# Fitting a nanobody to the ribonuclease P protein

How can one binder satisfy a surface that mixes oily side chains, exposed backbone and clustered positive charge? This site on the protein component of bacterial ribonuclease P offers all three, across a helix, several strands and a basic loop. Burying nonpolar groups is usually favorable, but polar groups stripped of water need new partners.

The structures and binding effects described here may be plausible, but all are computed and none is measured.

Target: MAVKENLPKYERICKENDIQLLFDKGEGFSVYPFRVVFLFRRDESRPVTCRLLVSVSKKRFHHAIKRNRVKRLIRESWRKNKAPLYEICQKDNISVDVALVYTATVIHSYEELFKKTQKVVHDLAKKYGSSHETHSKTAR

Starting nanobody: QVQLVESGGGLVQPRGSLRLSCAASGFTLKNNDVSWYRQAPGKEREMVSTITPFEDKTNYSDSVKGRFTISRDNAKNTVYLHMNSLKPEDTAVYYCNADLGLSEPWGQGTQVTVSS

Folding the sequences together gives this model.
Amino acid sequence: MAVKENLPKYERICKENDIQLLFDKGEGFSVYPFRVVFLFRRDESRPVTCRLLVSVSKKRFHHAIKRNRVKRLIRESWRKNKAPLYEICQKDNISVDVALVYTATVIHSYEELFKKTQKVVHDLAKKYGSSHETHSKTAR
Amino acid sequence: QVQLVESGGGLVQPRGSLRLSCAASGFTLKNNDVSWYRQAPGKEREMVSTITPFEDKTNYSDSVKGRFTISRDNAKNTVYLHMNSLKPEDTAVYYCNADLGLSEPWGQGTQVTVSS
Repeated sequence: MAVKENLPKYERICKENDIQLLFDKGEGFSVYPFRVVFLFRRDESRPVTCRLLVSVSKKRFHHAIKRNRVKRLIRESWRKNKAPLYEICQKDNISVDVALVYTATVIHSYEELFKKTQKVVHDLAKKYGSSHETHSKTAR
Repeated sequence: QVQLVESGGGLVQPRGSLRLSCAASGFTLKNNDVSWYRQAPGKEREMVSTITPFEDKTNYSDSVKGRFTISRDNAKNTVYLHMNSLKPEDTAVYYCNADLGLSEPWGQGTQVTVSS
């Protein structure tokens, strides 16, 4: 099952209510320089979606040019690494929202961010498997 | 509605102690950096302490290091600032702030006054 390496608008979390739900109900972990917050959702009334939010705060980077550069590097890293997570979502008919919050005060290289994003995707897949071992059953 | 509310301020004698609370409503603090700032009259707001989520790594300004302790209680959706060995120089309005990604809510502040 081939996952395209683009990041279209429907794979981005932009609605305020969706962002609030993610940070309110989501689980989290760290893979420096990322703080990862994620929420798996089952809703059979809506299509499966796998979405990303990238956050770079003003307290870490005061200049918008630098924040936007970091966001681009992170989104590119995600595009290239997202496939294993998206494949799980398609196979198990489950949606996921993921926030990558950048916690460093320096702009890491693309090569470093690629490697760390790969680990994030791997760790998300592991956490799903551990939490949803009975994924063929109705939850809750 | 996302909101932070500080409490626990008051008047205290030098070398006294206070515990400030920062309670969140409309969102959970468990996934967020939370910081305490303070602003004395006529001065700019300055960072006092920060705590990270998950590993609870803490950072303190030099002026409070060793005297203040930040802690997190996710079950109560609250972050605390335990202030010991208070000095008149600690007199300020104390604010908490959370980083929610696209927004950074602030509380209204709580006054701490250390008598001279």

Numbering is sequential along each chain, not by an antibody scheme. In each round, a script makes replacements in the template, the best design so far, and the variant is compared with it.

## CDR1 and its neighboring loops

Round 1 makes N31Y+T52Q. Binder N31 hydrogen-bonds to the backbone of target F23 and G26 and packs against target V37, while binder T52 only grazes target R35. The variant ranks far worse, and the template stays. No reliable pose emerges. Tyrosine may be too bulky for asparagine's niche, but either replacement could be responsible.

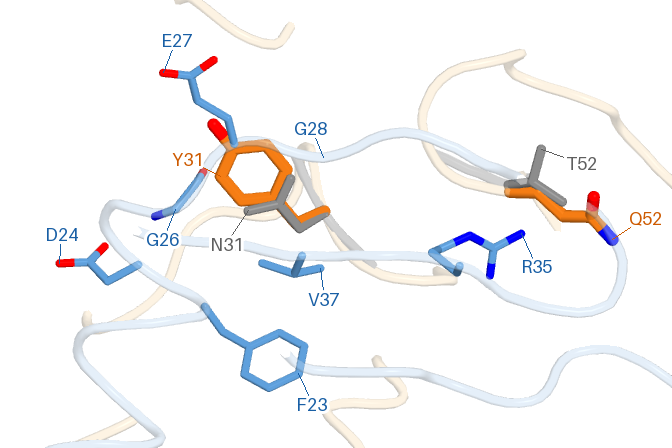
N31Y+T52Q laid onto the earlier pose near target F23, G26, R35 and V37, with old side chains gray, new ones orange and target residues blue. Each close-up shows one of several predicted models, with close polar atoms joined by dashes; only those that persist from model to model count as bonds in the text.

Round 2 tries T28R+N97Y+L100Y. Binder T28 rests on target D24 and hydrogen-bonds to it through the backbone; binder N97 and L100 just brush target K59 and F23, respectively. The modelled interaction gets stronger, and all three enter the template. Binder R28 still rests on target D24 and makes a backbone-to-backbone bond with target F23. Binder Y97 packs on target K59, and Y100 on target F23. The rings plausibly fill empty space, though the credit cannot be divided.

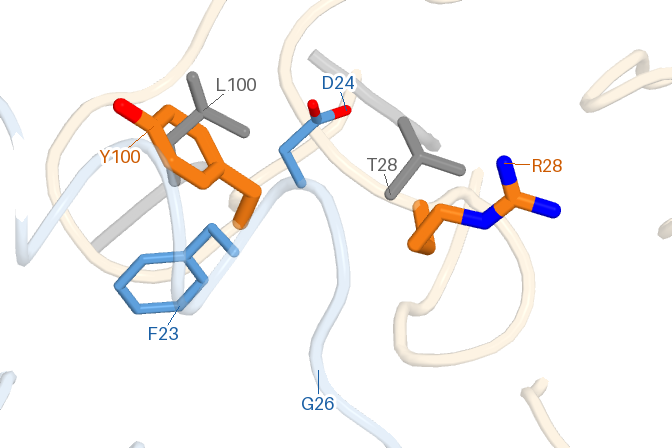
T28R and L100Y beside target F23, D24 and G26.

Round 3 combines F27K+N31E+P53W. Binder F27 leans on target F23, and P53 on target R35; binder N31 bonds to target R35 and to the backbone of target G26 and G28. This design scores far below the template and is dropped. Its placement is uncertain. Charge at a nonpolar contact, loss of the amide's hydrogen-bond donor and crowding by tryptophan are all possible causes.

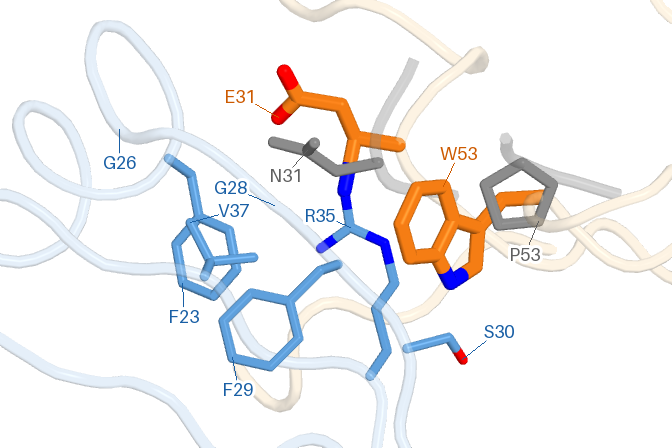
N31E and P53W near target G26, G28 and R35.

Round 4 introduces F27L+N32L. Binder F27 packs on target F23, while binder N32 hardly reaches target R35. The pair ranks better and is carried forward. Both leucines now contact target F23, and binder Y100 gains a backbone hydrogen bond to target S55. Surrounding the phenyl ring with nonpolar side chains probably helps, although neither replacement is tested alone.

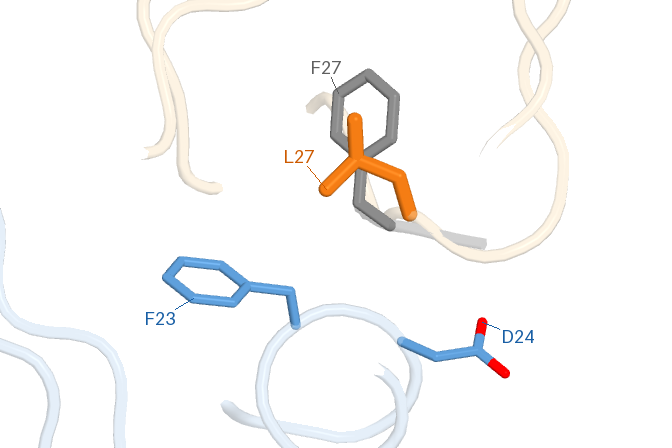
F27L next to target F23 and D24.

## Along the target's helix and strands

Round 5 makes F54L in CDR2, where the binder's ring lies across target G28, F29 and S30. The replacement is predicted to weaken binding greatly, so F54 stays. The leucine touches target Y32 and T103 instead, and binder R28 and N31 lose some bonds to the target backbone. A flat ring probably covers this glycine-containing strand better than a branched chain does.

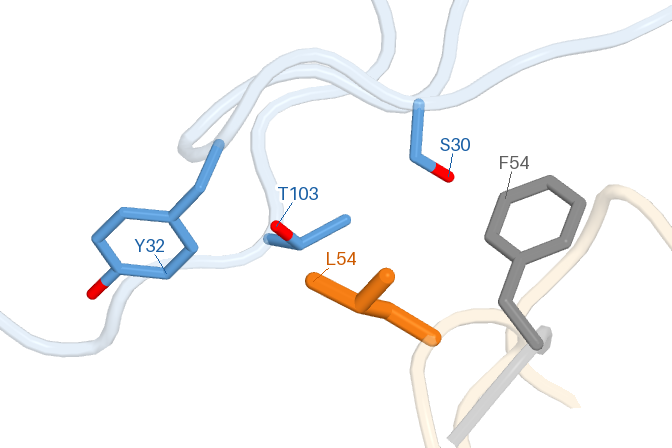
F54L near target S30, Y32 and T103, with the old binder laid onto the new pose.

Round 6 brings N31K+Y100T+G101H. Binder N31 bonds to the backbone of target G26 and G28. Binder Y100 packs on target F23, and both it and G101 use their backbones to bond to target S55. The variant ranks far worse and is discarded. With no dependable pose, the cause stays open, but a long lysine, a missing ring or added bulk at glycine could each spoil a close fit.

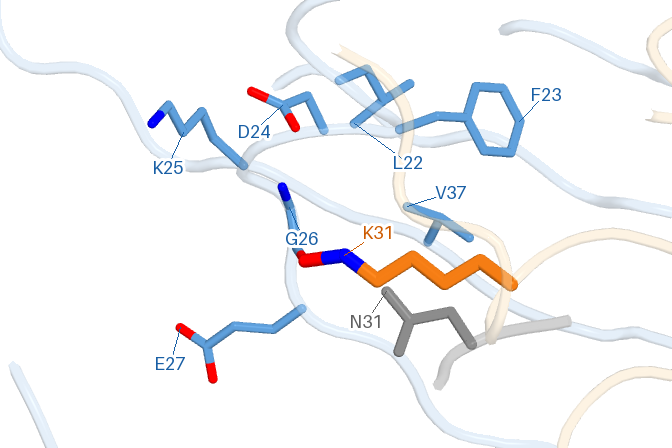
N31K near target F23, G26 and V37.

Round 7 restores the starting threonine with R28T. Besides its backbone bond with target F23, binder R28 hydrogen-bonds to the backbone of target D24, K25 and G26 and packs on D24 and K25. The reversion scores below the template, which keeps arginine. Threonine holds target F23 and D24 but no longer reaches K25 or G26. Arginine's long reach and hydrogen-bond donors likely suit the exposed carbonyls at the helix end.

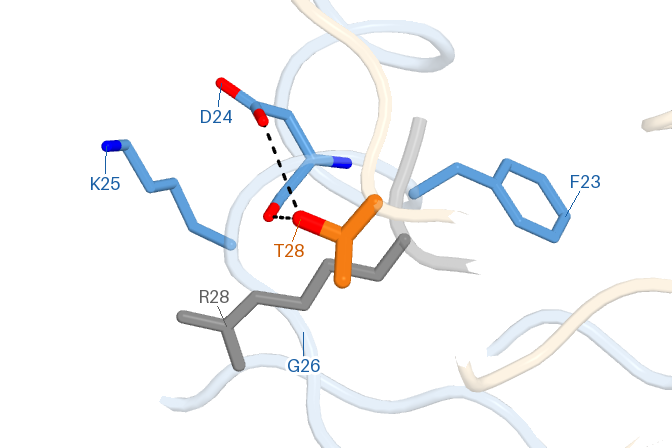
R28T beside target F23, D24, K25 and G26.

Round 8 tests Y100S, at the binder tyrosine that packs on target F23 and bonds through its backbone to target S55. The modelled interaction gets much weaker, and tyrosine is retained. Serine makes no lasting contact, and neighboring binder D99 loses its bond to target S57. The ring may both bury surface and steady CDR3, which a small hydroxyl side chain cannot do.

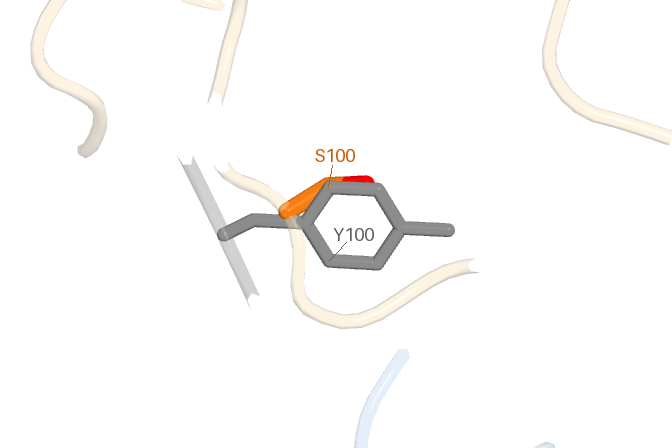
Y100S with the old binder laid onto the new pose and no target residue close enough to draw.

Round 9 pairs R28L+Y97H. Binder R28 spans target F23 through G26, and binder Y97 lies against target K59. The result ranks far worse, leaving the template unchanged. Leucine keeps only its contacts with target D24, histidine scarcely touches target K59, and binder D99 loses its salt bridge to target R60. Both ends of the interface seem to loosen, with neither replacement singled out.

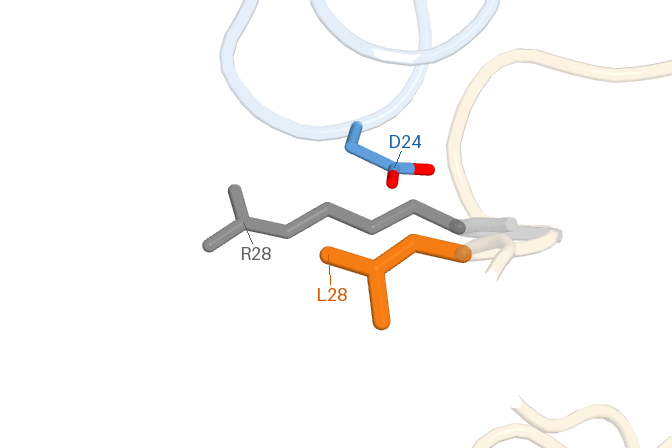
R28L at target D24, with the old binder laid onto the new pose.

Round 10 makes L32I+E104T. Binder L32 packs on target F23, and binder E104 only skims target K58. The variant scores below the template and is set aside. Isoleucine still meets target F23, while threonine has no stable partner. Altered branching or the loss of negative charge near the basic loop could be the cost; the contacts do not settle which.

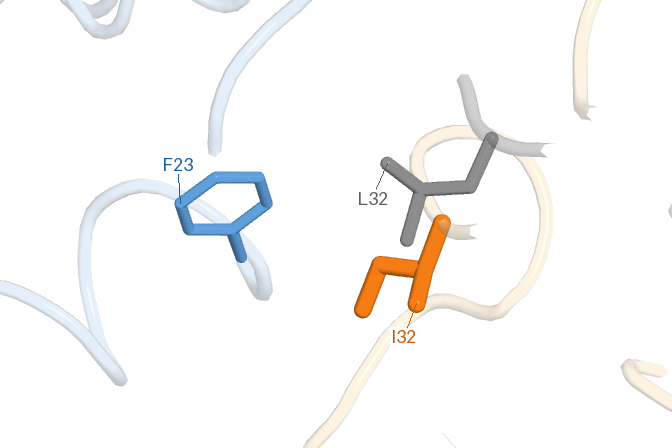
L32I against target F23.

Round 11 tries L27H, at the other binder leucine touching target F23. This is predicted to weaken binding, so leucine remains. Histidine leaves target F23 and only grazes Q20 and D24, and binder R28 loses several contacts with the helix. The polar imidazole is probably a poorer partner for the phenyl ring.

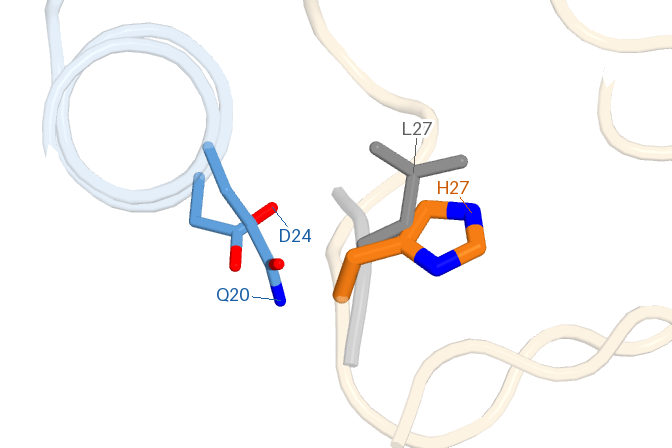
L27H near target Q20 and D24, with the old binder laid onto the new pose.

## CDR3 and the basic loop

Round 12 makes D99H. Binder D99 forms a hydrogen bond with target S57 and a salt bridge with target R60. The variant ranks better and becomes the template. Histidine hydrogen-bonds to target S55 and packs along S55, V56 and S57. CDR1 also adjusts, with binder L27 leaving target F23. A ring that both packs and bonds apparently outweighs the salt bridge, perhaps because binder D33 also pairs with target R60.

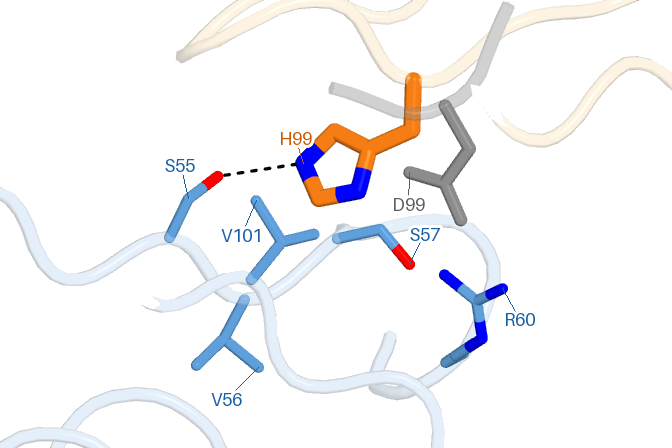
D99H among target S55, V56, S57 and R60.

Round 13 combines G26N+K30Q+H99S. Binder G26 bonds through its backbone to target Q20, binder K30 bonds to the backbone of target G26, and binder H99 lies along target S55 to S57. The modelled interaction gets far weaker, and none is kept. Asparagine preserves the bond to target Q20, but glutamine merely brushes target R35 and serine finds no steady partner. The pose shifts, breaking the salt bridge between binder D33 and target R35. Losing the ring may contribute, though this round cannot isolate it.

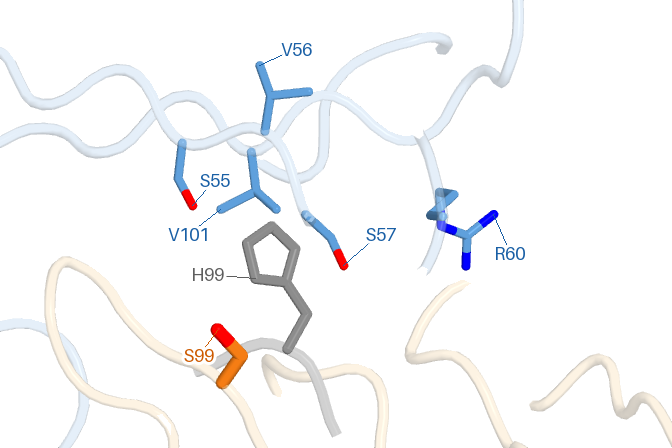
H99S near target S55, V56 and S57.

Round 14 tests H99E alone, again at the binder histidine that bonds to target S55 and packs along S55 to S57. Glutamate scores below histidine, which stays. It packs only on target S57 and forms no salt bridge with target R60. Since both acids trail histidine, fit probably matters more here than complementary charge.

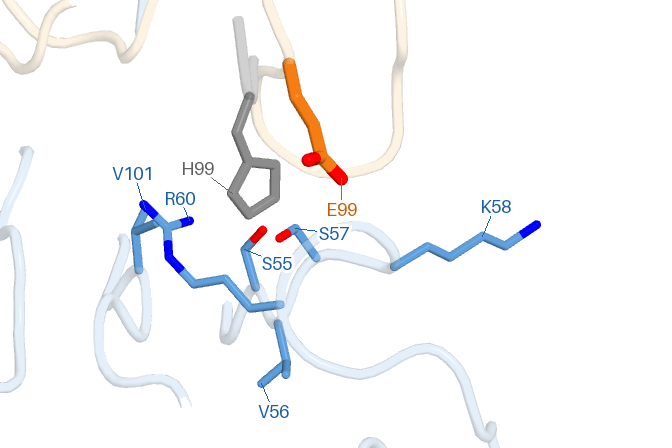
H99E near target S55, S57 and R60.

Round 15 makes E104Q. In this template, binder E104 packs on target S57 and K58 and hydrogen-bonds to the backbone of K58 and K59. The variant ranks far worse and is not adopted. Glutamine holds no persistent contact, and the pose moves. As the two side chains are similar in size, the likely loss is the carboxylate, which can accept bonds from backbone NH groups in a positively charged loop.

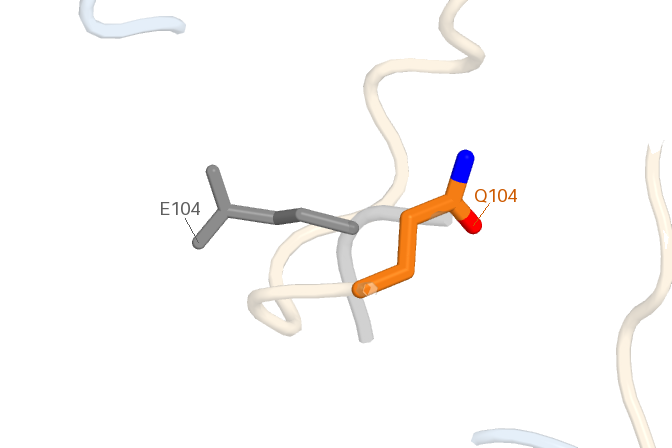
E104Q with the old binder laid onto the new pose and no target residue near enough to show.

## The whole interface

The best design comes from round 12 and carries F27L+T28R+N32L+Y97 in place of N97, together with D99H+L100Y. It ranks far better than the start, and its interface is predicted with confidence.

Final nanobody: QVQLVESGGGLVQPRGSLRLSCAASGLRLKNLDVSWYRQAPGKEREMVSTITPFEDKTNYSDSVKGRFTISRDNAKNTVYLHMNSLKPEDTAVYYCYAHYGLSEPWGQGTQVTVSS

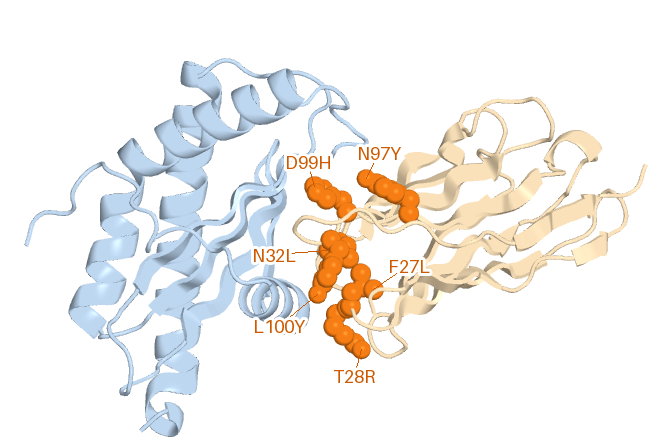
The final complex, with the target pale blue, the binder pale orange and side chains that differ from the start as orange spheres.

Around target F23, the predictions favor nonpolar cover from binder L32 and Y100, with leucine over histidine at nearby position 27. They favor long, hydrogen-bonding R28 at the helix end and flat F54 over target G28 and F29. Binder N31 bonds to the target backbone, and every variant replacing it lacks a reliable pose, though always with other replacements present.

Toward the basic loop, the predictions favor the binder's H99 ring along target S55 to S57 and its E104 carboxylate against the backbone of target K58 and K59. Binder Y97 packs on target K59. Binder D33, paired with target R35 and R60, and L102, packed on target I19 and L53, also support the modelled interface but are never varied.

The changes to avoid are shrinking the rings at binder positions 54 and 100, shortening R28, neutralizing E104, and placing an acid at position 99 simply because the target is basic. In these models, charge helps where its geometry fits, and close packing matters across the site.